How do you grip a protein surface that combines an exposed strand edge, greasy side chains and scattered charges? The backbone offers hydrogen bonds, while the neighbouring helices set limits on shape and chemistry. That is the problem posed by this target, a GAF domain-containing protein from Silicimonas sp.

The target sequence: MQSNVDRRTGWISRGNSTSLCSVVRDHVGPVSINDLSSREDLTGAIERRRYGAVSYLGAPVFGPHGEVAGVLAAMTSVVHCWSRRERELVSDHAFLLSEQIMLGAALQTLKLLSRERTAFSTIN

The starting minibinder, 83 residues long: MARFTAELILRMLEAAAEAAEEAEEEEDDDDEEDNRIVVRFPTDDDDDDDGPEYVVVLEFPPGMKEPLRNYLRYLTEIGEEER

The binder pairs its second strand with a target strand, and its first strand and two helices add contacts alongside. All structures and binding outcomes here are predictions, untested by experiment. Each variant is compared with the parent, the best design so far.

Problem: Binder Val56, on the second strand, rests against target Ala74. Is V56T an upgrade?

Solution: No, a predicted downgrade, with no reliable bound arrangement. Threonine has nearly valine's shape, so the likely cost is a hydroxyl in a nonpolar spot.

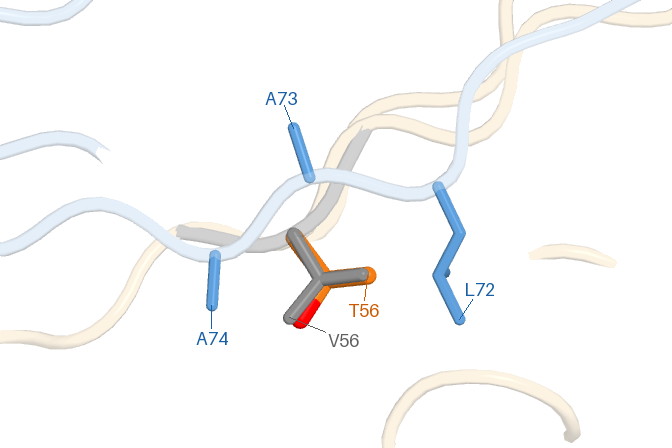
V56T beside target Leu72, Ala73 and Ala74, with the old side chain gray, the new one orange and the target's residues blue. Throughout, dashed lines are the polar contacts of just the one model drawn; a bond that most other predictions lack is treated as absent in the text.

Problem: Binder Glu53, on the same strand, hydrogen-bonds through its backbone to target Ser77. Would you keep the E53L variant or drop it?

Solution: Either way; predicted binding hardly shifts, and the parent stays. Leucine preserves those backbone bonds, which probably explains the tolerance.

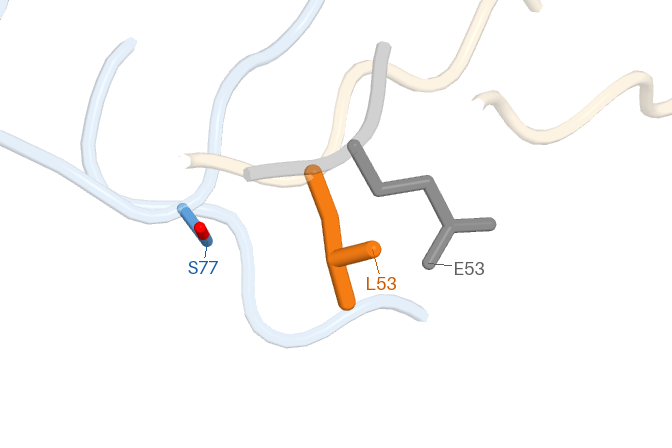
E53L beside target Ser77.

Problem: Binder Asp31 sits in a loop without lasting target contact. What's the verdict on D31E?

Solution: Neutral for modelled binding. Glutamate finds no steady partner either, and a new contact between binder Arg40 and target Tyr51 brings no evident benefit.

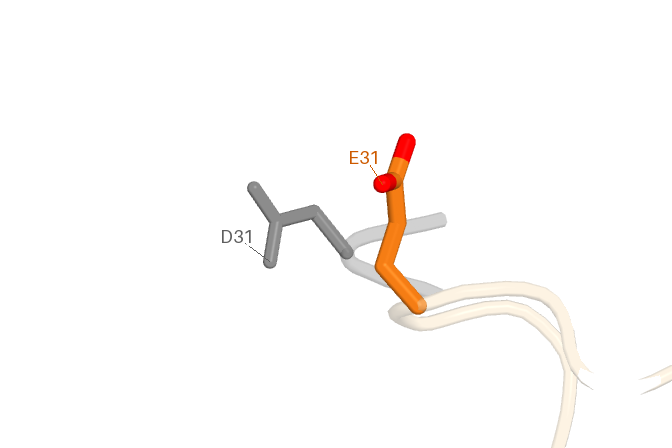
D31E, with no target residue near enough to show.

Problem: Binder Tyr71, in the second helix, lies against target Leu97 and Gln100. How would Y71A change engagement with the target?

Solution: It strengthens predicted engagement and is carried forward. Alanine still touches Gln100, while binder Arg36 gains packing with target Arg50 and a hydrogen bond to target Tyr51, and binder Glu59 reaches target Trp11. Removing the ring may let the binder settle better.

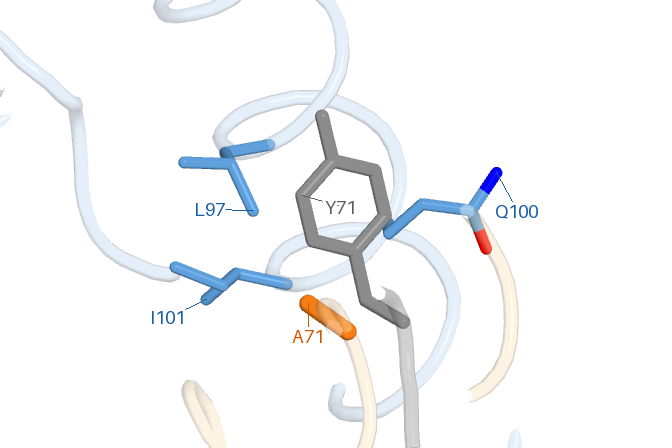
Y71A near target Leu97, Gln100 and Ile101, with the old binder overlaid on the new pose.

Problem: Binder Asp31 still has no steady target partner. Is D31N, which removes its charge, harmful or helpful?

Solution: Neither; the prediction is roughly neutral. Asparagine also stays unengaged, and binder Ile9 loses contact with target Leu89 at no apparent cost.

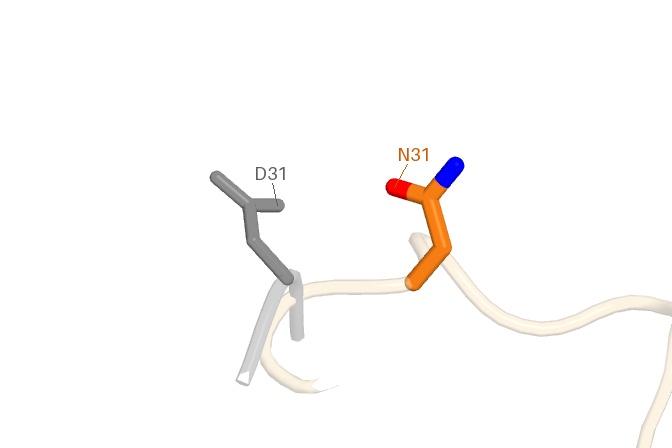
D31N, with the old binder overlaid on the new pose and no target residue nearby.

Problem: Binder Val38, on the first strand, leans on target Tyr51. Does V38I improve binding?

Solution: No, predicted binding worsens, and the binder's placement becomes uncertain. The fit against Tyr51 may be too snug for an extra carbon.

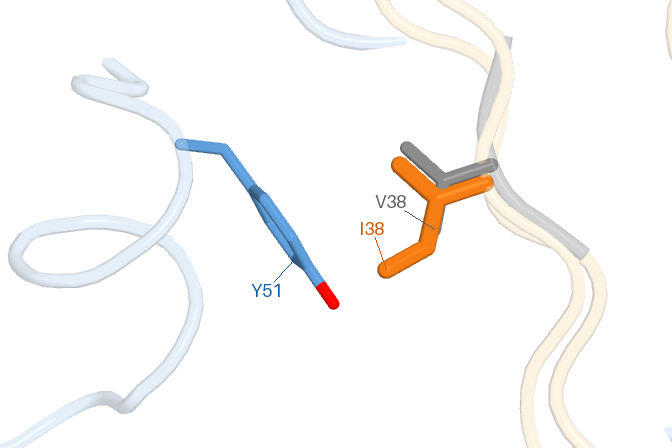
V38I beside target Tyr51.

Problem: Binder Ala71 touches target Gln100. Is A71V an upgrade?

Solution: No, a computed downgrade. Valine keeps that contact, but binder Phe4 loses target Trp82 and Glu86, and binder Arg36 stops packing against target Arg50. Since alanine also beats tyrosine, small size seems to matter here.

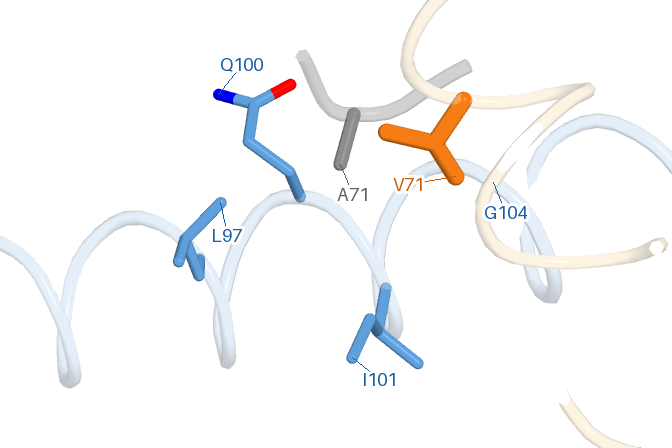
A71V among target Leu97, Gln100, Ile101 and Gly104.

Problem: Binder Glu32, in a loop, only grazes target Arg50. Would you keep the charge-reversing E32R variant or drop it?

Solution: Either way; expected binding is similar, so the parent stands. Arginine makes no lasting contact, suggesting that this charge matters little. Binder Ile9 and Glu59 lose target Leu89 and Trp11, respectively.

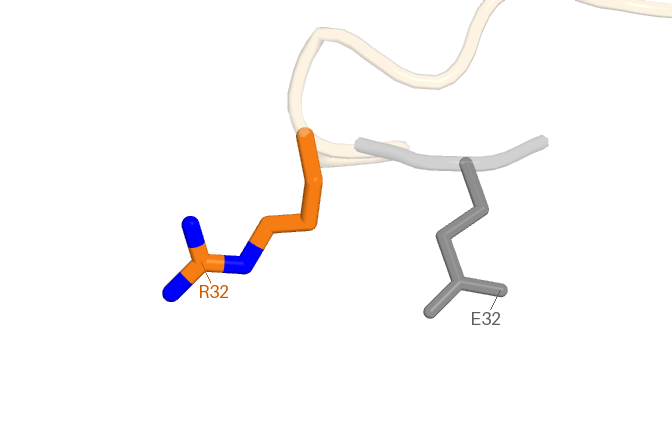
E32R, with the old binder overlaid on the new pose and no target residue in range.

Problem: Binder Val55, on the second strand, nestles against target Tyr51 and Met75 and bonds to the latter's backbone. What's the verdict on V55F?

Solution: Unfavourable, with weaker predicted binding. No convincing complex emerges, probably because the ring is too large to fit while the strands stay paired.

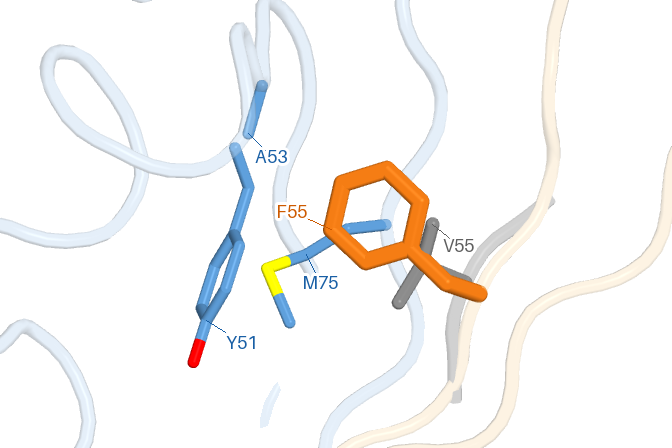
V55F beside target Tyr51, Ala53 and Met75.

Problem: In the current parent, binder Val56 only brushes target Leu72 and Ala73. How would V56L change engagement?

Solution: It strengthens modelled engagement, making this the new parent. Leucine packs against target Leu72 and Ala74. Its longer hydrocarbon chain appears to fill space that valine and threonine cannot.

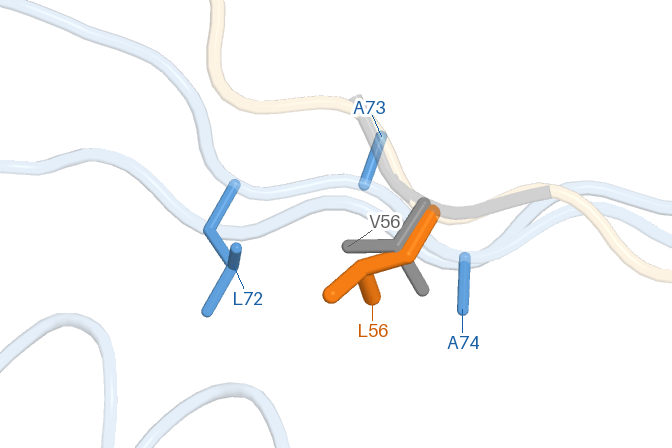
V56L beside target Leu72, Ala73 and Ala74.

Problem: Binder Leu10, in the first helix, has a glancing contact with target His93. Is L10F harmful or helpful?

Solution: Neither, by prediction, and it is not kept. The ring finds no stable contact, although binder Glu59 gains a salt bridge to target Arg50.

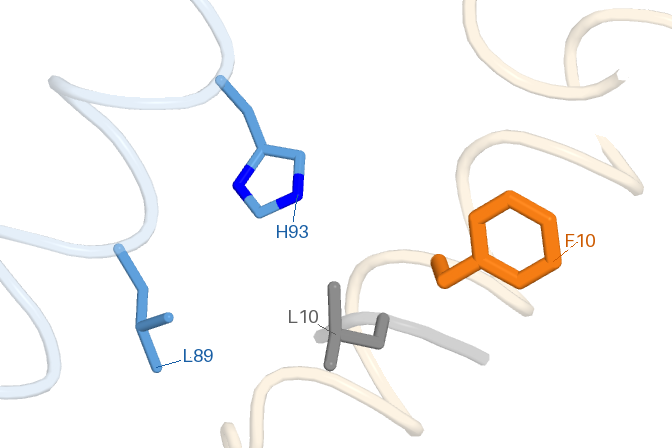
L10F near target Leu89 and His93.

Problem: Binder Ala6, also in the first helix, just reaches target Leu89. Does A6E improve binding?

Solution: Yes, predicted binding improves, and the change is kept. Glutamate lies against Leu89, probably using the nonpolar stem of its longer side chain. Binder Met1 also meets target His80.

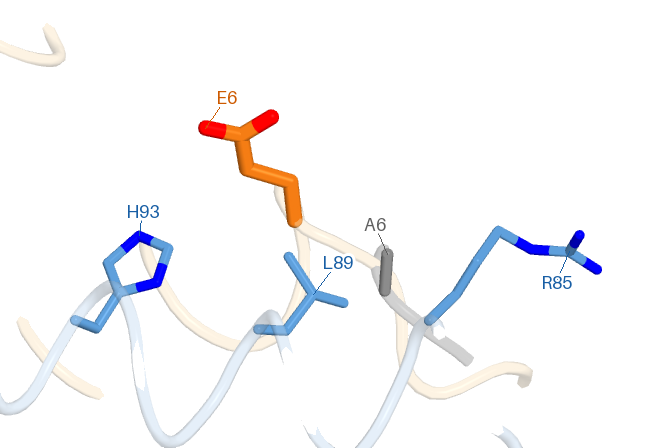
A6E near target Arg85, Leu89 and His93.

Problem: Binder Tyr54, on the second strand, rests on target Thr76. Is Y54S an upgrade?

Solution: No, a predicted downgrade. Serine merely skims target Met75 and Thr76, suggesting that the ring supplies useful packing. Binder Phe4 gains target Thr76, Trp82 and Glu86, but it and binder Ile9 lose target Val90, and binder Met1 leaves target His80.

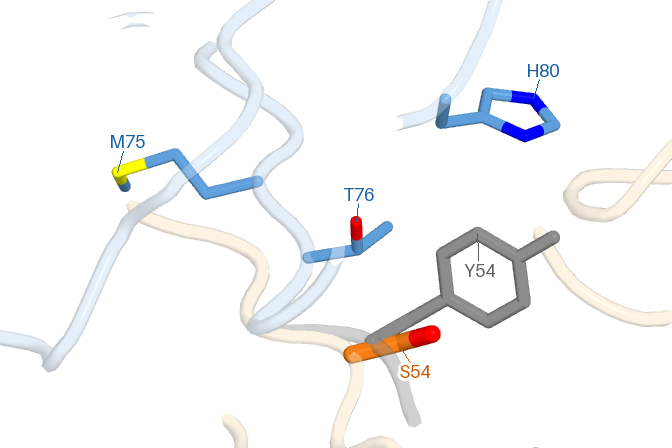
Y54S beside target Met75, Thr76 and His80.

Problem: Binder Phe60, in the loop after that strand, lightly touches target Ala69 and Gly70. Would you keep the F60L variant or drop it?

Solution: Drop it; computed binding suffers. Leucine packs against target Val61, Ala69 and Gly70, yet binder Met1, Glu59 and Met64 lose target His80, Cys21 and Ala69, respectively. Those losses may outweigh both the local gain and a new contact between binder Phe4 and target Trp82.

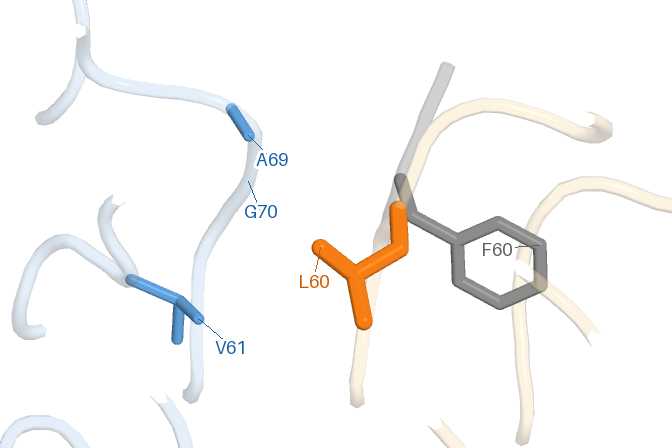
F60L beside target Val61, Ala69 and Gly70.

Problem: Binder loop residue Asp50 grazes target Ser77, while binder Tyr54 meets target Thr76 and binder Leu56 meets target Leu72 and Ala74. What's the verdict on D50E+Y54F+L56R?

Solution: Strongly unfavourable, with much weaker predicted binding and no dependable placement. Arginine's charge on a nonpolar patch is a plausible cause, but the three changes cannot be separated.

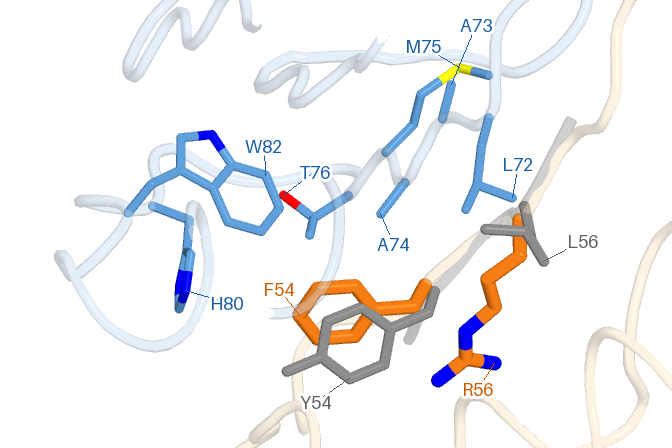
The Y54F and L56R changes near target Leu72, Ala74, Thr76 and Trp82.

Problem: Binder Phe4, just before the first helix, sits against target Ala74, Glu86 and Val90. How would F4G change engagement?

Solution: It weakens predicted engagement. Glycine holds none of these contacts, and binder Met1 and Ile9 lose target His80 and His93, respectively. New contacts from the first helix to target Glu86 and Leu89 apparently cannot replace the ring.

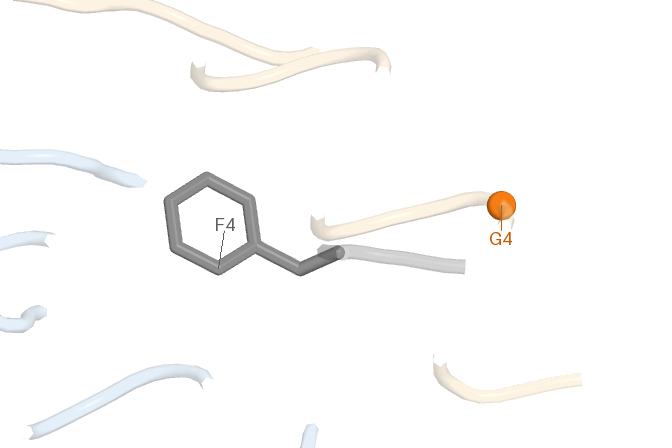
F4G, with the old binder overlaid on the new pose and no target residue close enough to draw.

Problem: Binder Thr43, in a loop, and Lys65, in the second helix, lack steady target contacts, while Tyr74 in that helix touches target Gln100. Is T43M+K65V+Y74V harmful or helpful?

Solution: Helpful in the prediction, and all three carry forward. Binder Met43 reaches target Thr76 and Val78, binder Val65 stays unengaged, and binder Val74 retains target Gln100. Binder Glu53 and Glu59 gain hydrogen bonds to target Ser77 and Tyr51, respectively, while binder Met1 loses target His80. Methionine's packing may contribute, though no variant isolates it.

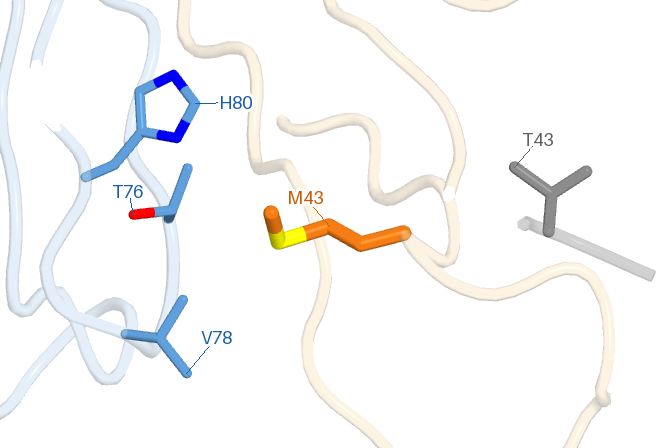
The T43M change near target Thr76, Val78 and His80, with the old binder overlaid on the new pose.

Problem: Binder Leu13, in the first helix, contacts target His93. Binder Glu53 bonds to target Ser77, and binder Leu56 covers target Leu72 and Ala74. Does L13A+E53M+L56N improve binding?

Solution: No, predicted binding is far worse, with no trustworthy complex. Losing both leucines plausibly strips away nonpolar packing, but each change's share is unknown.

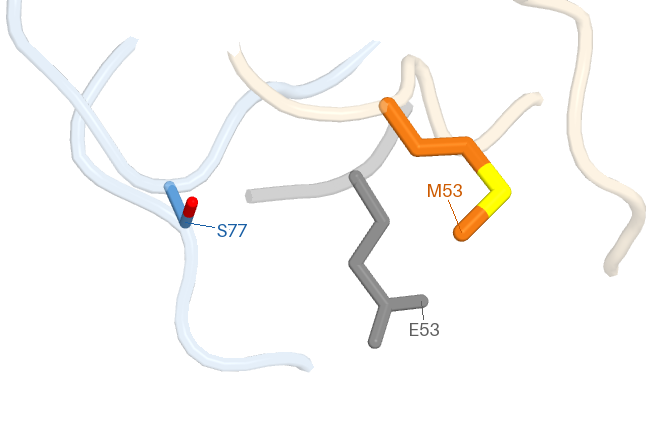
The E53M change beside target Ser77.

Problem: Binder Glu59, on the second strand, has several target partners: Cys21 for packing, Arg50 for a salt bridge, and Tyr51 and the Val71 backbone for hydrogen bonds, with like-charged Glu47 nearby. Binder Phe60 brushes target Ala69 and Gly70, and binder Ala71 touches target Gln100. Is E59D+F60Q+A71Q an upgrade?

Solution: No, a large predicted downgrade that leaves the binder's position unresolved. A shorter acid, a lost ring and added bulk at binder position 71 could each contribute.

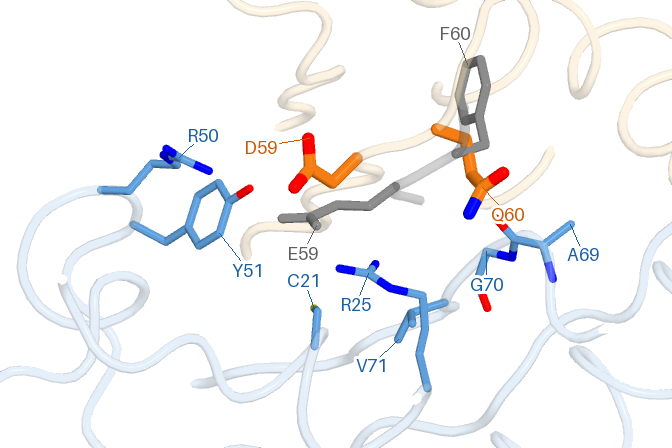
The E59D and F60Q changes near target Cys21, Arg50, Tyr51 and Ala69, with the variant overlaid on the earlier design's pose.

The best design overall carries A6E+T43M+V56L+K65V+Y71A+Y74V. Its interface is confidently modelled and predicted to be far better than the starting one.

Its sequence: MARFTEELILRMLEAAAEAAEEAEEEEDDDDEEDNRIVVRFPMDDDDDDDGPEYVLVLEFPPGMVEPLRNALRVLTEIGEEER

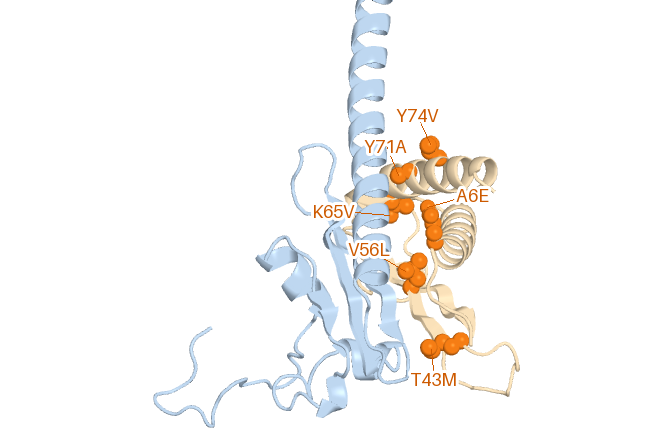
The final complex, with the target pale blue, the binder pale orange and side chains that differ from the start as orange spheres.

For this target, the predictions favour a paired strand surrounded by closely fitted, mostly nonpolar side chains. Binder positions 53, 55, 57 and 59 bond to the backbone of target Ser77, Met75, Ala73 and Val71. Facing target Tyr51 and Met75, compact valines serve at binder positions 38, 55 and 57, with binder Glu59 adding polar links nearby. On the strand's other face, the binder does best with tyrosine at 54 and leucine at 56, beside its Leu58.

Around that core, the favoured binder keeps phenylalanine at 4 and 60, a side chain at 6 long enough to reach target Leu89, and a small alanine at 71. Binder Ile9, Leu13, Met64, Leu72 and Leu75 supply hydrophobic packing against the target's helical surface, and binder Met43 extends the interface to target Val78. The predictions argue against extra bulk at binder positions 38, 55 and 71, polarity at 56, and removing the rings at 4, 54 and 60.